Scientist: The target is a DUF2283 domain-containing protein from a Solirubrobacterales bacterium.

Target sequence: MSVTVADIEFAQHHYDDRGDVLYLSVDGYDGHAPSPHADATPEGHGIEWDDKWRVIAMTLVNFKWLIERDGELRITWPDGHVTRDEPFRVLAAAA

Starting nanobody, numbered sequentially along its chain: QVQLVESGGGLVQPGRSLRLSCAASGYTVSDYGTAWYRQAPGKQRELVASIFSSGSTKYADSVKGRFTISRDNGKNTVYLQMNSLKPEDTAVYYCNVGGGAYWGQGTQVTVSS

Colleague: All structures and binding changes here are computational predictions, not measurements.

Scientist: What happens with Y32Q in the binder's CDR1 and G99D in its CDR3?

Colleague: The variant comes out behind the starting design in the prediction. Binder Y32 originally hydrogen-bonds to the backbone of target S35 and rests against H37 and A38, while binder G99 skims a patch including target D39 and E48. An aspartate might be repelled there, but the variant has no reliable placement to examine. The start remains the baseline.

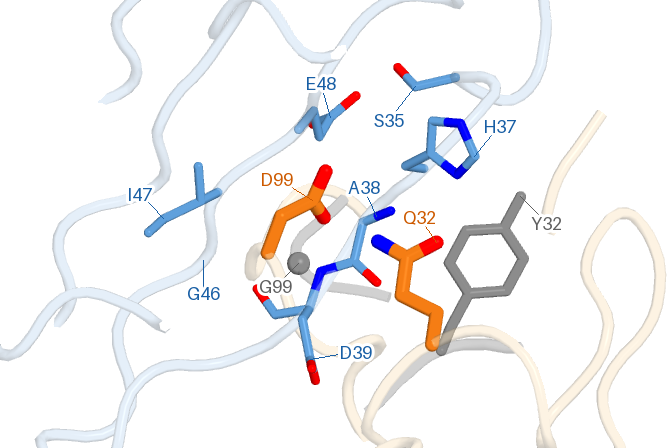
Y32Q and G99D overlaid on the earlier pose near target S35, H37, D39 and E48, with old side chains gray, new ones orange and target residues blue. Only one of the repeated predictions is pictured each time, with dashes for its possible hydrogen bonds; the text goes by what most predictions agree on, which may be fewer bonds.

Scientist: And F52R in CDR2 with G99F?

Colleague: That pair comes out far ahead in the prediction and becomes the baseline. Binder F52 lay against target A40, T41 and P42; R52 instead forms a salt bridge with target D39. Binder F99 lays a ring over target A38, D39 and A40, where glycine offered little. The pose also moves, taking binder Y32 from target H37 and A38 toward P34. Charge pairing and added packing may both help, but their shares are unclear.

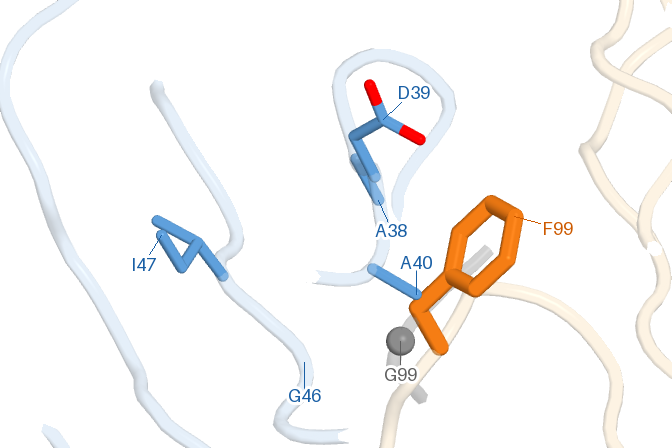
G99F beside target A38, D39, A40, G46 and I47.

Scientist: Building on that, what about Y32S with G100T in CDR3?

Colleague: The prediction puts it behind. Binder Y32 covers target P34, S35 and P36, whereas serine only grazes that area. Binder T100, like the glycine, just brushes target Y23, E48 and T59. Losing the ring against the prolines may outweigh the contacts gained elsewhere.

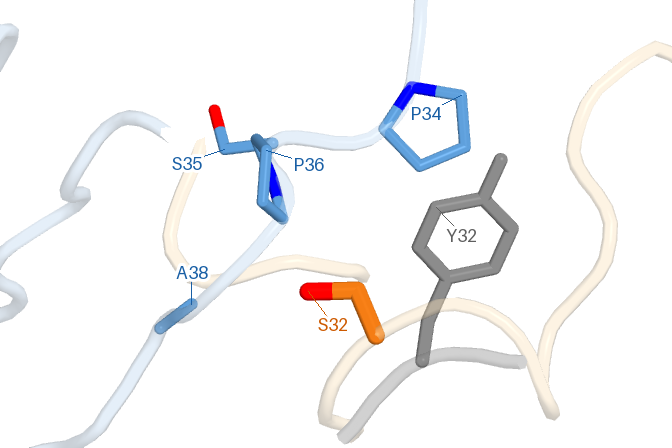
Y32S near target P34, S35, P36 and A38.

Scientist: How do R52K and F99L fare?

Colleague: They come out far behind in the prediction. Lysine keeps the charge and leucine stays hydrophobic, yet the binder cannot be placed with confidence. The surface around target D39 may need arginine's broad charged group, a flat ring, or both.

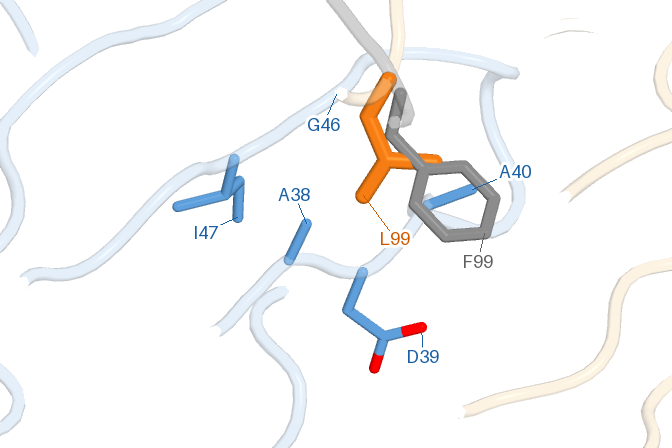
F99L beside target A38, D39 and A40.

Scientist: What about R52G with Y102R in CDR3?

Colleague: This variant lands far behind in the prediction. Glycine gives up the salt bridge to target D39. Binder Y102 hydrogen-bonds to the backbone of target G31, H32 and A33 and leans on A33 and P34; arginine keeps only the G31 bond. Its new salt bridge with target E48 apparently cannot cover the combined losses.

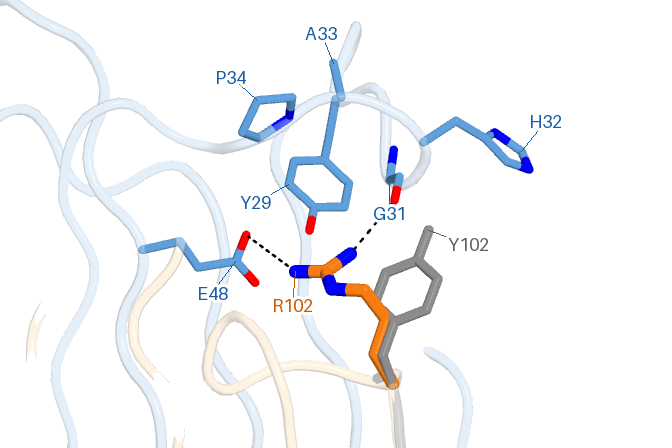
Y102R among target G31, H32, A33, P34 and E48.

Scientist: And K58S alone, in CDR2?

Colleague: Far behind the baseline, the prediction says. Binder K58 also forms a salt bridge with target D39, while the short, neutral serine makes no lasting contact. As a lone change, it suggests that a long, positive side chain matters here.

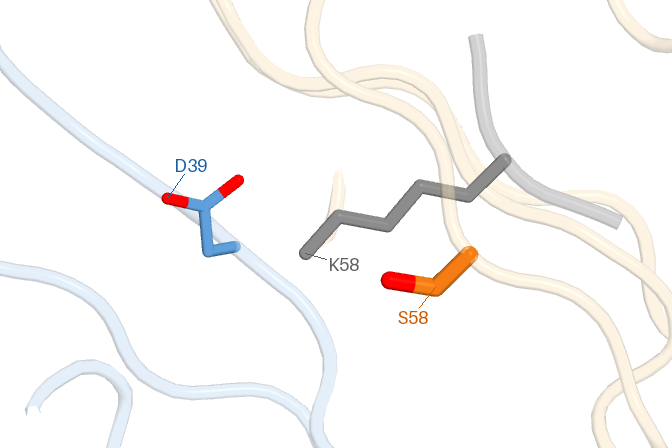
K58S near target D39.

Scientist: What do Y32L and Y102Q do together?

Colleague: They leave the variant far behind in the prediction, with no dependable pose. Both binder tyrosines lie along the target loop from G31 to P36. Removing their rings plausibly loosens that hold, though neither change can be singled out.

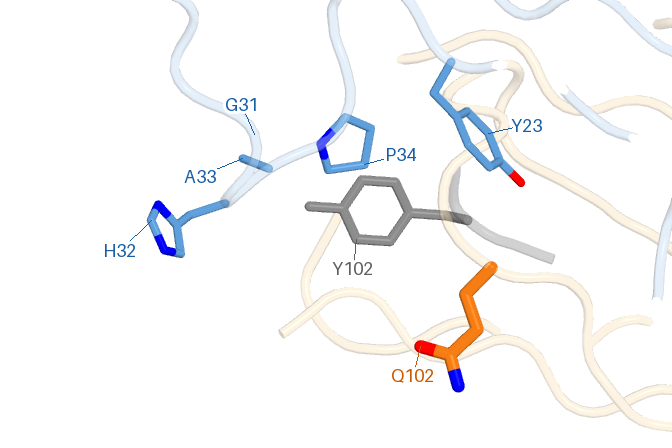
Y102Q overlaid on the earlier pose, near target Y23 and G31 to P34.

Scientist: How about V97W in CDR3?

Colleague: In the prediction it falls far behind. Binder V97 sits against target P34, and tryptophan finds no stable contact. The position probably suits a compact hydrophobic group better than a bulky one.

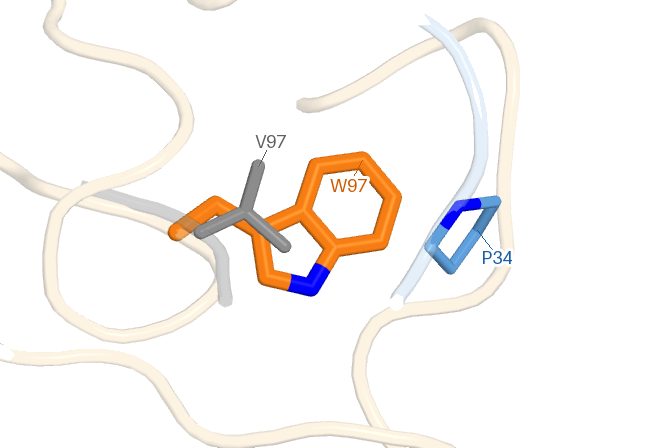
V97W beside target P34.

Scientist: And R52W?

Colleague: It comes out far behind in the prediction. The salt bridge disappears, and tryptophan merely skims target D39 and A40. This isolates binder R52 and suggests that bulk cannot substitute for its charge pairing.

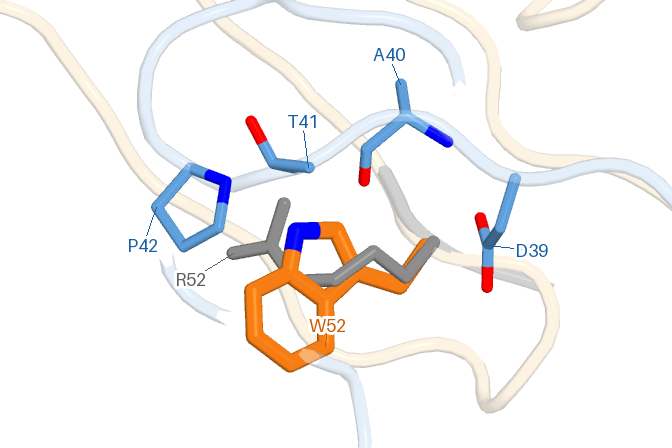
R52W near target D39 to P42, with the old binder overlaid on the new pose.

Scientist: What happens with Y32I and R52S?

Colleague: The pair is behind in the prediction. Binder I32 keeps target P34 but loses S35 and P36, and binder S52 no longer engages target D39. A new hydrogen bond from the backbone of binder F99 to target T59 may soften those losses.

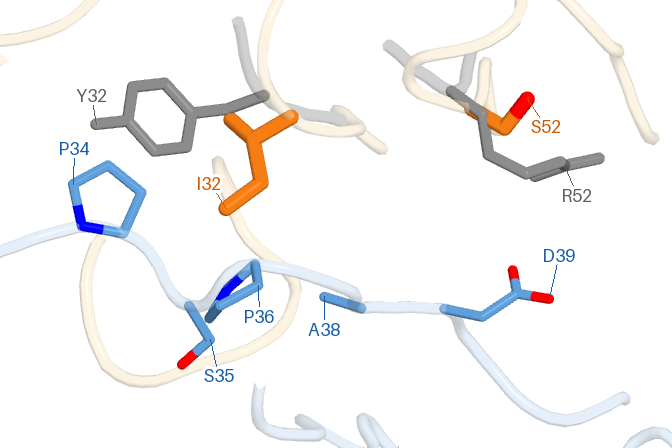
Y32I and R52S near target P34, S35, P36 and D39.

Scientist: And Y32M with Y102L?

Colleague: The prediction places that far behind. Binder M32 retains only target P34, binder L102 has no persistent contact, and the pose moves. Leucine's side chain cannot form hydrogen bonds, so losing those to the target loop is a likely contributor.

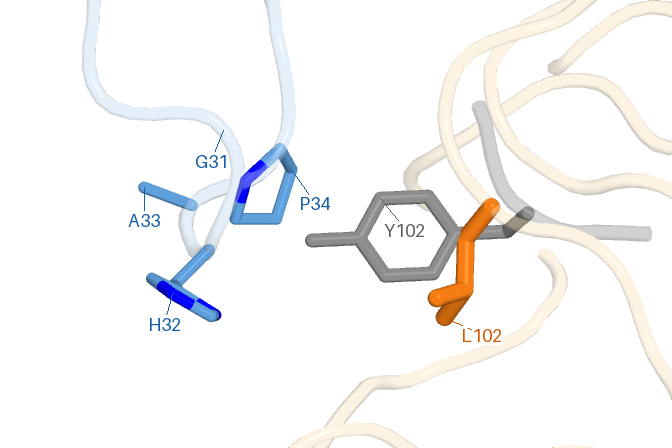
Y102L beside target G31, H32, A33 and P34.

Scientist: What about S30E in CDR1 with F99P?

Colleague: That variant ends up far behind in the prediction, and its placement is uncertain. Binder S30 had no regular target partner, whereas binder F99 covered target A38 to A40. Proline removes the aromatic ring and restricts the backbone, making it the likelier cause, though the added charge could also matter.

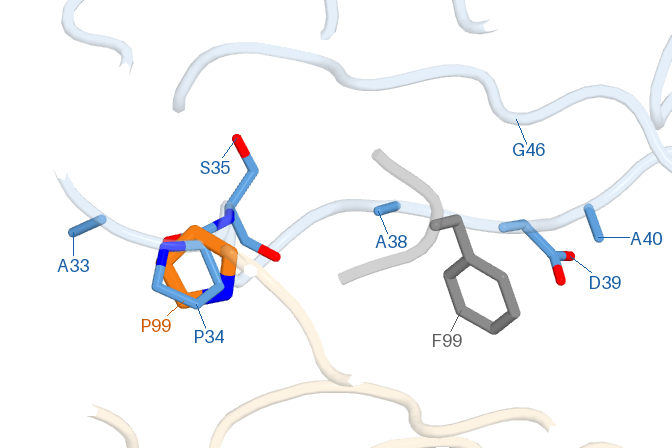
F99P overlaid on the earlier pose, near target P34, A38, D39 and A40.

Scientist: How do Y32F and K58Y compare with the baseline?

Colleague: They come out far behind in the prediction, without a trustworthy pose. Binder F32 keeps the ring that met target P34 to P36, dropping only the hydroxyl, while binder Y58 lacks the charge that paired with target D39. The charge loss fits the K58S result, but a role for the hydroxyl cannot be excluded.

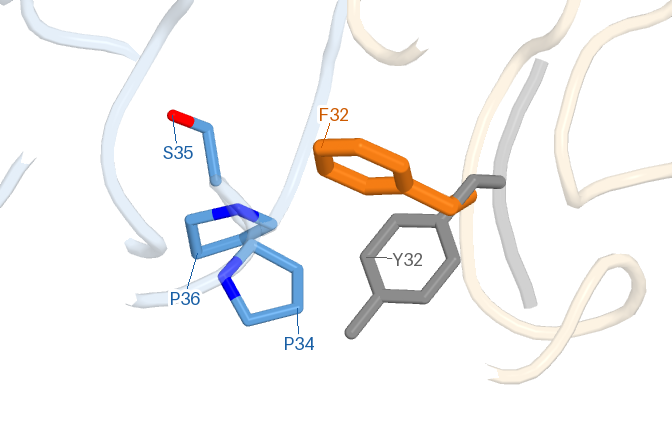
Y32F beside target P34, S35 and P36.

Scientist: And S53P in CDR2?

Colleague: It comes out ahead in the prediction and joins the baseline. Binder S53 only grazed target P36, and proline has no consistent contact, so the contacts do not explain the gain. Proline might stiffen the loop that carries binder R52.

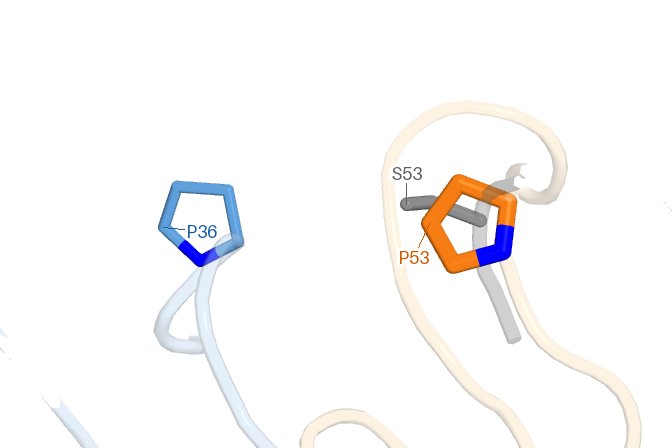
S53P near target P36.

Scientist: From there, what about G98F and F99W in CDR3?

Colleague: The prediction has them far behind. Binder G98 made only glancing contact; F98 now takes over target A38, D39 and A40, while binder W99 lies against target G31, A33, P34 and E48. The pose changes, and despite gains elsewhere, binder V2 and V97 lose target P34 and binder Y32 loses target P36. The added bulk seems to disrupt the fit around that loop.

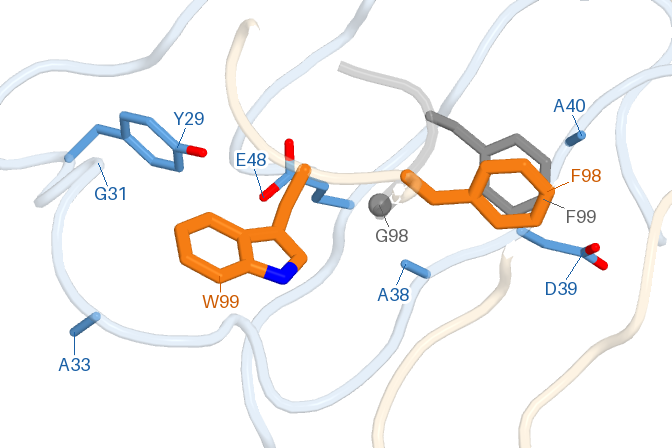
G98F and F99W near target G31, A33, A38 to A40 and E48, with the old binder overlaid on the new pose.

Scientist: And F99A?

Colleague: That drops far behind in the prediction, and no convincing pose emerges. A methyl group presumably cannot replace the ring over target A38, D39 and A40, which supports binder F99 mattering in its own right.

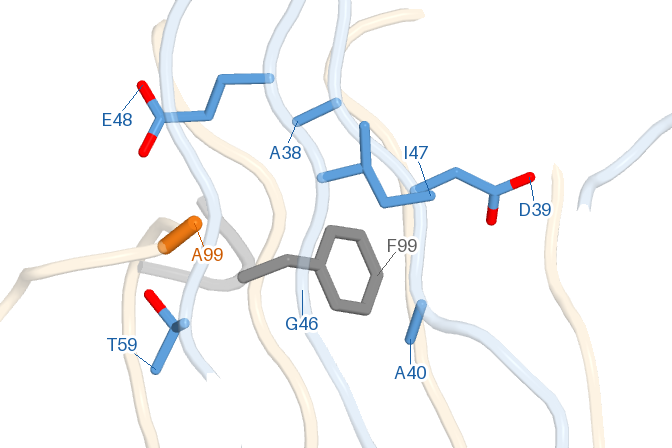
F99A near target A38 to A40, G46 to E48 and T59.

Scientist: Which design is best overall?

Colleague: The one carrying F52R, S53P and G99F, which comes out far ahead of the start in the prediction and has a confidently modelled interface.

Final sequence: QVQLVESGGGLVQPGRSLRLSCAASGYTVSDYGTAWYRQAPGKQRELVASIRPSGSTKYADSVKGRFTISRDNGKNTVYLQMNSLKPEDTAVYYCNVGFGAYWGQGTQVTVSS

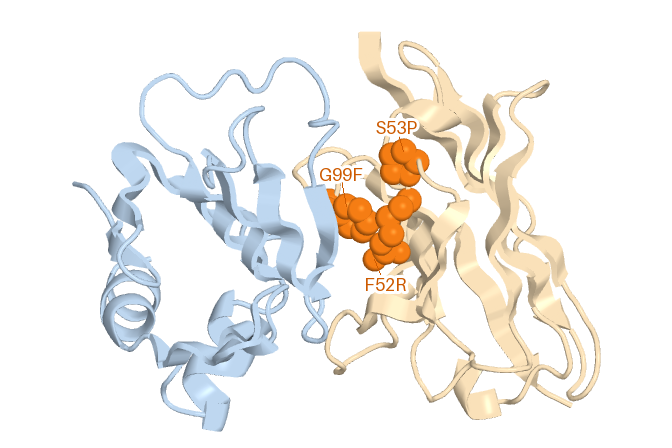
The final complex, with the target pale blue, the binder pale orange and the side chains changed by F52R, S53P and G99F as orange spheres.

Scientist: So what does this target want from a binder?

Colleague: The predictions favor positive charge near target D39, with arginine at binder 52, and a phenylalanine at binder 99 covering target A38 to A40. They also favor lysine at binder 58, although its salt bridge is not evident in the final interface, and proline at binder 53, perhaps for loop shape.

Around target P34, they favor a compact valine at binder 97 and tyrosines at binder 32 and 102 for packing and, at 102, hydrogen bonds to the target backbone. The evidence for the tyrosines comes only from paired changes. The binder's framework adds untested contacts: V2 meets target P34, Y37 and L47 meet target G44, and Q44, R45 and W103 together engage target Y23, V61, N62 and W65.

In the binder, the predictions argue against removing the charge at 52 or 58, shrinking 99, or crowding 97 to 99 with larger rings.